# Mutating an antibody Fv against cytidine deaminase

Target, cytidine deaminase from Endopterygota: MNPLLSHHFHLEKVPLESLDSVSQQSLQQAVKTRENAYNAYSKFKVGASVVTEDDLIFTGCNVENCTYTAICAERTAYVKAISEGHRKFKSVAVVAFQENNLTAPCGTCRQFMAEFGDVIVYIAKPTLEEVFVCRLNDLLPLRFHLD

Starting Fv, numbered sequentially along each chain: VH: QVQLTESGPGLVAPSQSLSITCTVSGFSLKKYWVHWVRQPPGKGLEWLVVIENNDDKYYNSALKSRLSISKDNSKSQVFLKMNSLQTDDTAMYYCARDFLMDYWGQGTTLTVSS VL: DIELTQSPATLSVTPGDSVSLSCRASQSVYVFLHWYQQKSHESPRLLIKYAKTLESGIPSRFSGSGSGTDFTLSINSVETEDFGMYFCQQNFDDSLTFGGGTKLEIK

Here is the predicted structure of the unmutated complex.
């Protein structure tokens, strides 16, 4: 089968309480760190957390400047973990509020995270009433990759 | 079968230190967290400290200077130490499991009295 | 620290009555508010997680509602085994806190 012709996107909804404890804490930490976002221009707050293979949690929020050069919450979380020597990750959680949309990682963040392998992606609004789950590889089919 | 069992000295003089142990079974301290919570006689619950599976620790801010927590994963034991005991530290001391405190021990009574 | 204020402090009822217990947070805890029951001479027991989800084995006469700062535990048709203390607890902040409790007692 040609994988270019049969790719399917899977975005499942799961109850928060059905996740393991580190994933529940990861989402809680993403909600909490979202409150620290610096977004004076867009007013759009994003929180993220990444979980390492050793169950350590690193958080990040989005940061903007007046030239619209911004760093996303996901990359902030990843670079914090990487700066502490971590290279292998299990999951990333992204929390933001849009009235009519979910906030998935942006394309730049998807490519950045993909460098360090596939992860489970949790997407939610700050209320956490619905948690959506997918895999990073499903968000970036045919990703750019250099061996 | 998830179980937590607290053990401690029962009676301690003021200004001394408390050491109490939570012995767990039915789960691994490498995967689950343990909290300490106390309850003075006739009063409400006061959270003290947590040790996470990754050995991160968070403390009640008012008591942090007097508390320490550690664990021995191979013995399935969590240790609480509290320094400079006073009579108002008299309480039932509980350990409880995980992010949501889904399992609790039966508690151990500490009385601080001369 | 996030303060949780429970009201009323004591609620006296006859079995069969329906009741509501209030918990108010000093700042938003989103859905990170949980309820515990403590019967006389027993350890606390997790009752409701994430404001409204019943823990396994908890009777359906219990329900929870709310988010943010205002939360309610409801008991539809109180049974004699339900008398005791009820505590709310938040784990949104790194310093976890309990409310002061509501005593549910027989009239």
């Amino acid at each position: 089968m040609n994988p270019l012709l049969s790719h399917h996107f899977h975005l499942e909804k799961v109850p928060l309480e059905s996740l393991d404890s580190v994933s529940q804490q990861s989402l809680q930490q993403a909600v909490k760190t979202r409150e620290n976002a610096y977004n004076a221009y867009s007013k759009f707050k994003v929180g993220a957390s990444v979980v390492t293979e050793d169950d350590l949690i690193f958080t990040g929020c989005n940061v903007e400047n007046c030239t619209y050069t911004a760093i996303c919450a996901e990359r902030t979380a990843y670079v914090k973990a990487i700066s502490e020597g971590h290279r292998k990750f299990k999951s990333v959680a992204v929390v933001a509020f849009q009235e009519n949309n979910l906030t998935a990682p942006c394309g730049t963040c998807r490519q950045f995270m993909a460098e360090f392998g596939d992860v489970i992606v949790y997407i939610a609004k700050p209320t956490l009433e619905e948690v959506f789950v997918c895999r990073l590889n499903d968000l970036l089919p045919l990703r750019f990759h250099l061996d | 079968q998830v179980q937590l069992t607290e053990s401690g000295p029962g009676l301690v003089a003021p200004s001394q230190s408390l050491s109490i142990t939570c012995t767990v079974s039915g789960f691994s301290l490498k995967k689950y967290w343990v909290h300490w919570v106390r309850q003075p006689p006739g009063k409400g619950l006061e959270w003290l400290v947590v040790i996470e599976n990754n050995d991160d620790k968070y403390y009640n801010s008012a008591l942090k200077s007097r508390l320490s927590i550690s664990k021995d994963n191979s013995k399935s034991q969590v240790f609480l130490k509290m320094n400079s005991l006073q009579t108002d530290d008299t309480a039932m001391y509980y350990c409880a499991r995980d992010f949501l405190m889904d399992y609790w021990g039966q508690g151990t009574t500490l009385t601080v009295s001369s | 620290d996030i303060e949780l204020t429970q009201s009323p402090a004591t609620l006296s009822v006859t079995p069969g009555d329906s009741v509501s217990l209030s918990c108010r947070a000093s700042q938003s805890v989103y859905v990170f508010l949980h309820w515990y029951q403590q019967k006389s001479h027993e350890s606390p027991r997790l009752l409701i997680k994430y404001a409204k989800t019943l823990e396994s084995g908890i009777p359906s006469r219990f329900s929870g509602s709310g988010s943010g700062t205002d939360f309610t535990l409801s008991i539809n048709s109180v049974e004699t085994e339900d008398f005791g203390m009820y505590f709310c607890q938040q784990n949104f902040d790194d310093s976890l806190t309990f409310g002061g409790g509501t005593k549910l007692e027989i009239k």

All structures and effects here are computed, not measured: each outcome comes from comparing the scores of predicted interfaces.

## Heavy F99→Y and light T53→G

What follows from adding a hydroxyl in CDR-H3 and removing a CDR-L2 side chain?

Result: The mutant is predicted to bind far more weakly than the starting design. Heavy F99 lay against target Q24, Q25 and Q28, and light T53 against target E17. The mutant cannot be placed reliably, so either change could be responsible.

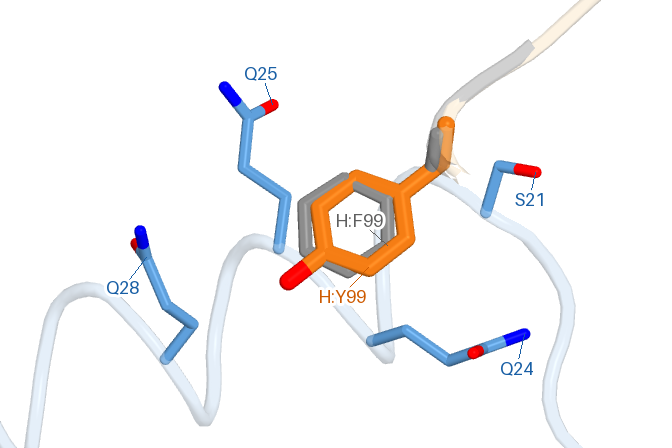
Heavy F99→Y overlaid on the earlier pose near target S21, Q24, Q25 and Q28, with the old side chain gray, the new orange and the target blue. Throughout, dashed lines are the polar contacts of just the one model drawn; the discussion ignores those that don't recur across predictions.

## Light T53→V

Does replacing this CDR-L2 hydroxyl with a methyl matter?

Result: Yes, the mutant is superior by the score and becomes the best design so far. Both threonine and valine rest against target E17. The contacts offer no explanation, though valine may better suit the nonpolar stem of that glutamate.

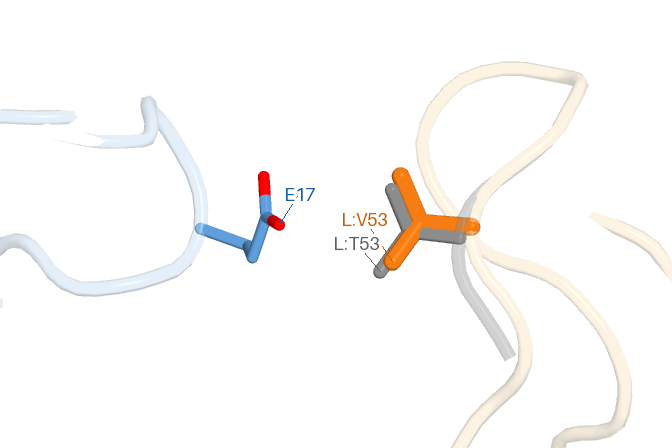
Light T53→V beside target E17.

## Heavy F99→S and light N91→Y

Can CDR-H3 give up a ring while CDR-L3 gains one?

Result: Predicted binding is much weaker, and the pose is uncertain. Serine is probably too small to cover target Q24, Q25 and Q28 as heavy F99 did. Tyrosine might also disturb the backbone hydrogen bond from light N91 to target Q28.

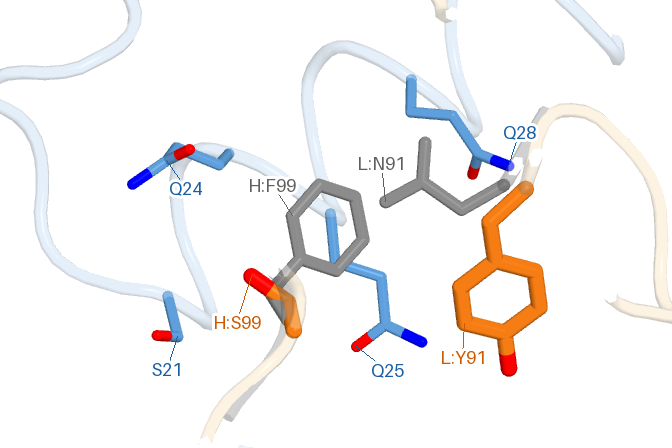
Heavy F99→S and light N91→Y overlaid on the earlier pose near target S21, Q24, Q25 and Q28.

## Heavy F99→Y and light D94→L

How does the CDR-H3 tyrosine fare when CDR-L3 loses a charge?

Result: It is far inferior by the score. Heavy Y99 contacts target S21, Q24 and Q25 but no longer Q28. Light L94 gives up the salt bridge to target K32 and only grazes Q25 and Q29. Either loss could contribute.

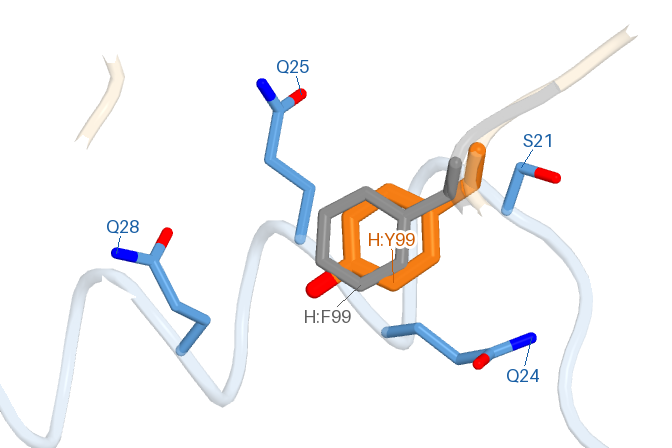
Heavy F99→Y beside target S21, Q24, Q25 and Q28.

## Heavy D56→L and heavy F99→S

What if a CDR-H2 leucine accompanies serine in CDR-H3?

Result: The model predicts much weaker binding and finds no dependable pose. Heavy D56 only brushed target L56, whereas heavy F99 covered three target glutamines. Every mutant replacing F99 has fallen sharply, suggesting that this ring matters, though none changes it alone.

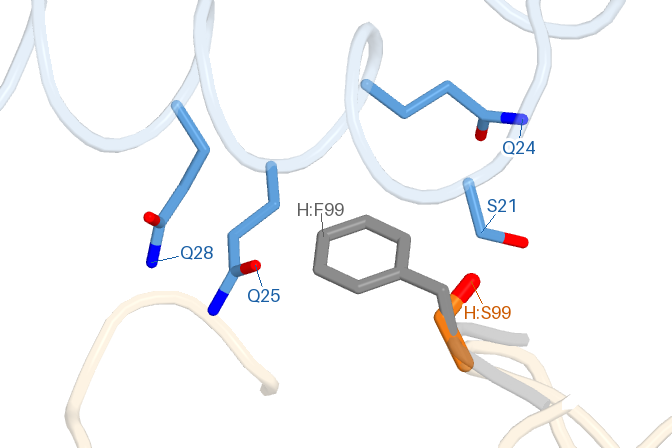
Heavy F99→S overlaid on the earlier pose near target S21, Q24, Q25 and Q28.

## Heavy W33→F and light D94→N

What do a smaller CDR-H1 ring and a neutral CDR-L3 amide do?

Result: The pair is predicted to bind more tightly and is carried forward. Heavy F33 keeps the tryptophan's contacts with target S21 and Q25 and adds V22, perhaps fitting this helix more closely. Light N94 has no consistent contact, so its former salt bridge to target K32 appears dispensable here.

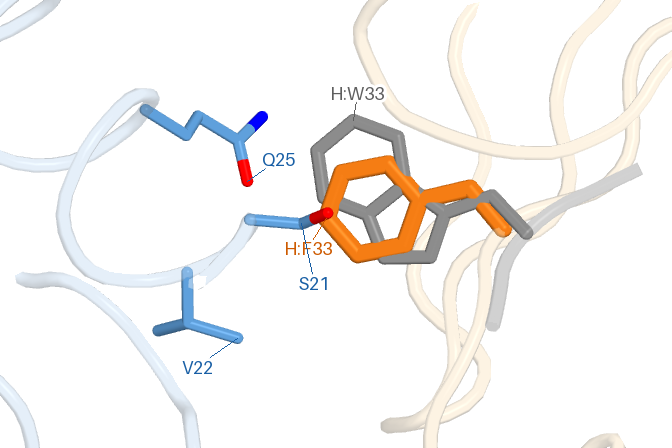
Heavy W33→F beside target S21, V22 and Q25.

## Heavy Y58→D and heavy L100→V

What happens when side chains in CDR-H2 and CDR-H3 shrink?

Result: The mutant is inferior by the score to the best design so far. Heavy D58 loses the tyrosine's faint contact with target Q25 and Q29, while heavy V100 grazes target Q24 as leucine did. Such small differences hardly explain the drop.

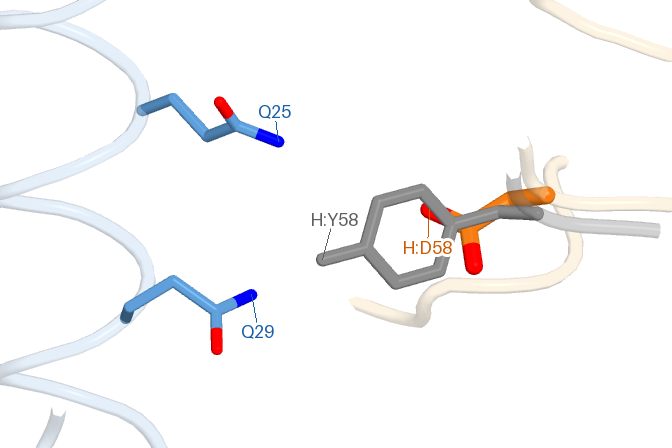
Heavy Y58→D near target Q25 and Q29.

## Light Y30→M and light F32→Y

How does CDR-L1 respond to changes at two aromatic positions?

Result: Much weaker binding is predicted, with no trustworthy pose. Light Y30 lay against target V31 and P126 and hydrogen-bonded to E35, a bond methionine cannot replicate. Light F32 contacted target Q28 and L128, where an extra hydroxyl may fit poorly.

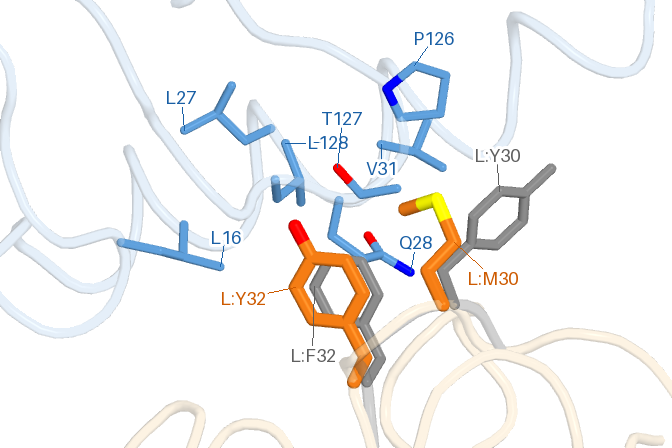
Light Y30→M and F32→Y overlaid on the earlier pose near target Q28, V31, P126 and L128.

## Light V53→N and light F92→R

Can polar residues replace hydrophobic ones in CDR-L2 and CDR-L3?

Result: By the score, this mutant is far inferior, and its placement is unresolved. Light V53 contacted target E17. Light F92 covered target V31, K32 and E35, with a backbone hydrogen bond to Q28. Arginine may sacrifice that packing and repel target K32.

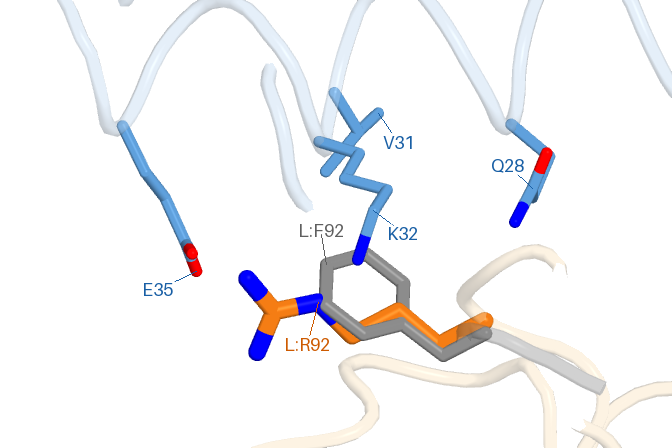
Light F92→R overlaid on the earlier pose near target Q28, V31, K32 and E35.

## Heavy D56→Q and light V31→R

What comes of longer side chains in CDR-H2 and CDR-L1?

Result: Tighter binding is predicted, making this the best design so far. Heavy Q56 settles against target L56, which aspartate only brushed. Light R31 keeps the valine's contact with target L128 and adds a hydrogen bond to its backbone. Extra reach plausibly helps at either site.

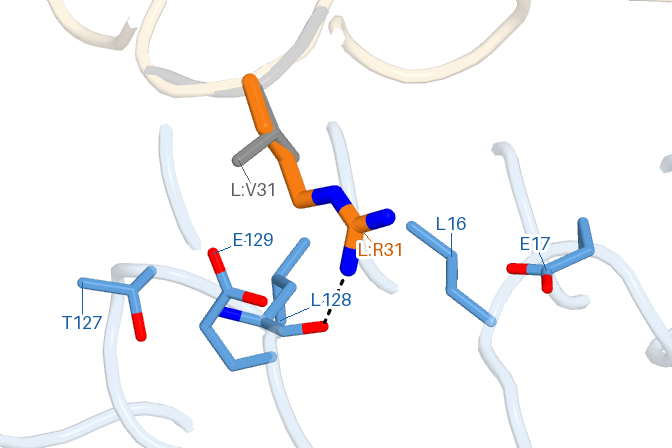
Light V31→R near target T127, L128 and E129.

## Heavy L100→V and light K49→R

Do conservative swaps in CDR-H3 and the light framework register?

Result: The score is essentially unchanged, and neither mutation is kept. Heavy V100 still grazes target Q24, and light R49 contacts target E17 as lysine did. Elsewhere, light R31 gains a salt bridge to target E129 while heavy F99 loses target S21, possibly cancelling out.

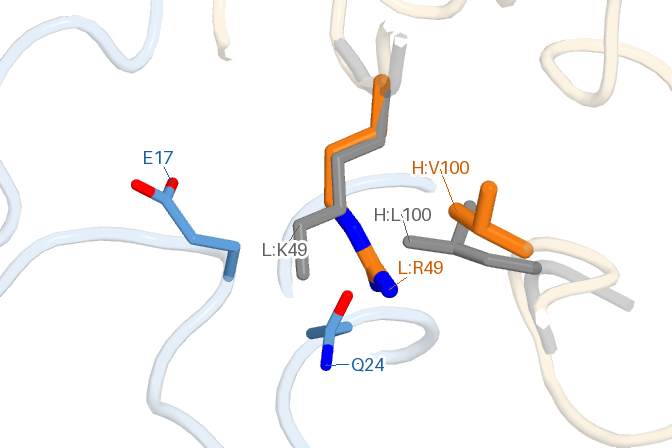
Light K49→R and heavy L100→V near target E17 and Q24.

## Heavy N53→T and heavy L100→V

What if that valine comes with a threonine in CDR-H2?

Result: The mutant is predicted to bind far more weakly. Heavy T53 preserves the hydrogen bond to target D55, but heavy V100 slips away from target Q24, and light N91 loses its backbone bond to target Q28. That distant loss may reflect a shift in the whole interface.

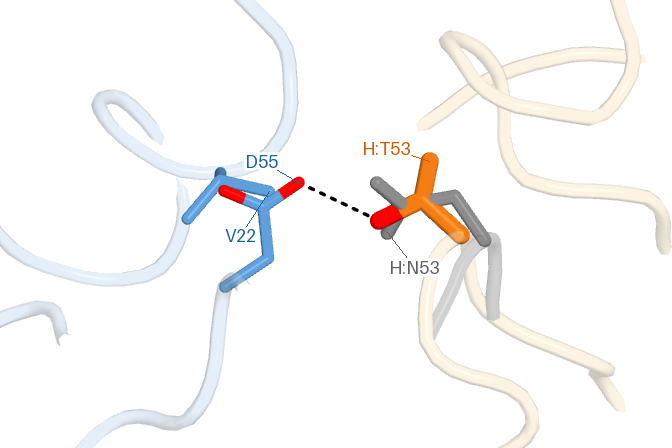
Heavy N53→T near target V22 and D55.

## Heavy Y58→Q and light Y30→S

Can polar residues stand in for tyrosines in CDR-H2 and CDR-L1?

Result: The pair is far inferior by the score. Light S30 only skims target P126 and T127, losing the packing on V31, E35 and P126 and the hydrogen bond to E35. Its hydroxyl probably falls short without the ring. Heavy Q58 also loses faint contacts with target Q25 and Q29.

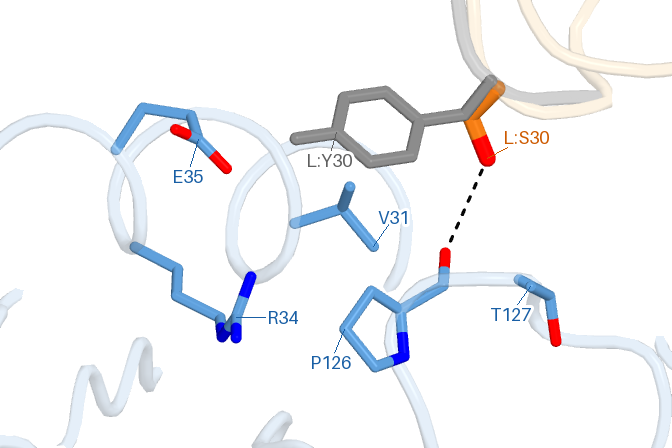
Light Y30→S near target V31, E35, P126 and T127.

## Heavy D98→P

How does CDR-H3 take a proline?

Result: Predicted binding weakens greatly, and no reliable pose emerges. Heavy D98 hydrogen-bonded to target S21. Proline lacks the carboxylate and constrains the backbone, so the lost bond, a distorted loop beside heavy F99, or both may be responsible.

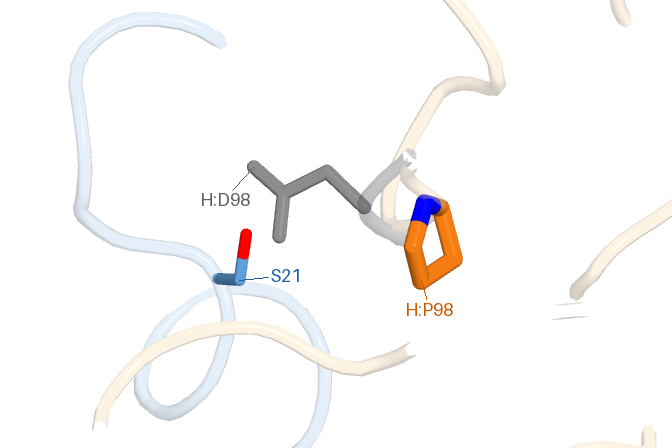
Heavy D98→P overlaid on the earlier pose near target S21.

## Heavy N53→T and heavy Y58→E

How do threonine and glutamate fare together in CDR-H2?

Result: They are inferior by the score. Heavy T53 again keeps the bond to target D55, while heavy E58 loses the tyrosine's slight contact with target Q25 and Q29. Both mutations echo earlier declines, and their effects cannot be separated.

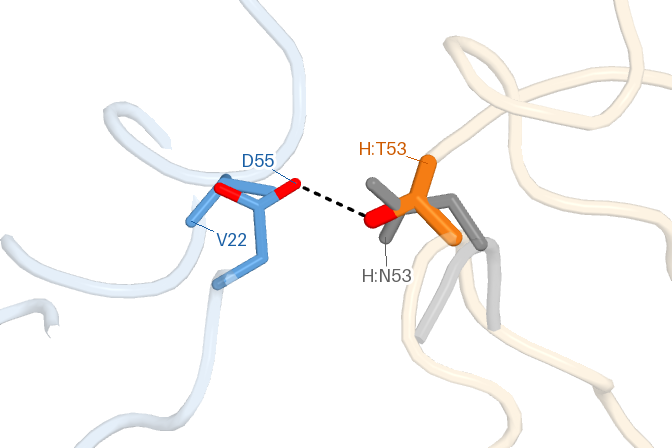
Heavy N53→T near target V22 and D55.

## Heavy N54→T and light Y30→L

What do branched side chains do in CDR-H2 and CDR-L1?

Result: Binding is expected to be much weaker, with the pose in doubt. Heavy N54 hydrogen-bonded to the backbone of target D55 and lay against D55 and L56, which threonine may struggle to match. Leucine cannot replace the hydrogen bond from light Y30 to target E35.

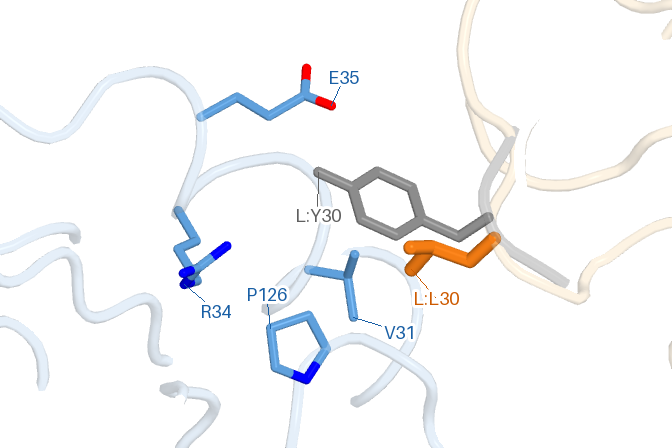
Light Y30→L overlaid on the earlier pose near target V31, E35 and P126.

## Heavy N53→H and light K52→H

What is the effect of histidines in CDR-H2 and CDR-L2?

Result: The score marks this mutant as far inferior. Light H52, probably uncharged, loses the lysine's salt bridge to target E129. Heavy H53 keeps the bond to target D55 and packs there, perhaps displacing neighbors: heavy N54 loses its packing on target D55, and heavy F33 loses target S21 and V22.

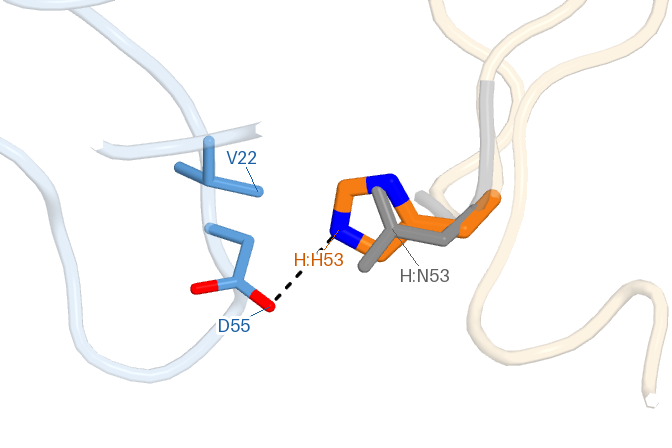
Heavy N53→H near target V22 and D55.

## The final design and the target's preferences

The overall best carries heavy W33→F and D56→Q with light V31→R, T53→V and D94→N. Its interface is modelled confidently, and it is predicted to bind far more tightly than the start.

Final Fv: VH: QVQLTESGPGLVAPSQSLSITCTVSGFSLKKYFVHWVRQPPGKGLEWLVVIENNDQKYYNSALKSRLSISKDNSKSQVFLKMNSLQTDDTAMYYCARDFLMDYWGQGTTLTVSS VL: DIELTQSPATLSVTPGDSVSLSCRASQSVYRFLHWYQQKSHESPRLLIKYAKVLESGIPSRFSGSGSGTDFTLSINSVETEDFGMYFCQQNFDNSLTFGGGTKLEIK

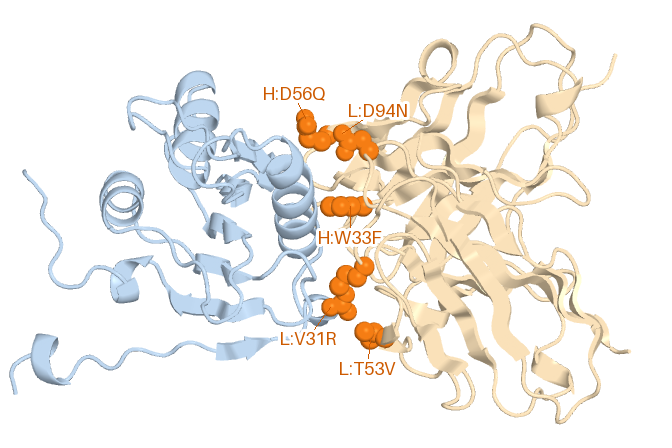
The final complex, with the target pale blue, the binder pale orange and mutated side chains as orange spheres.

The predictions favor aromatic rings along the target helix from S21 to E35: phenylalanine at heavy 33, heavy 99, light 32 and light 92, and tyrosine at light 30 to reach target E35. Light Y50, never varied, contacts target L16, E17 and Q24, and valine is preferred to threonine at nearby light 53.

Around these, the favored design places hydrogen-bonding side chains: heavy D98 for target S21, heavy E52 for target Q25, and heavy N53 and N54 for target D55, with heavy Q56 resting on target L56. Light R31 and K52 offer long, basic side chains to target L128 and E129, while light D93 pairs with target K32.

The predictions disfavor proline at heavy 98 and mutants that replace heavy F99, N53 or Y58, or light Y30. Keeping a hydrogen bond does not guarantee keeping the score. Most mutations came in pairs, however, so only light T53→V and heavy D98→P have effects established in isolation.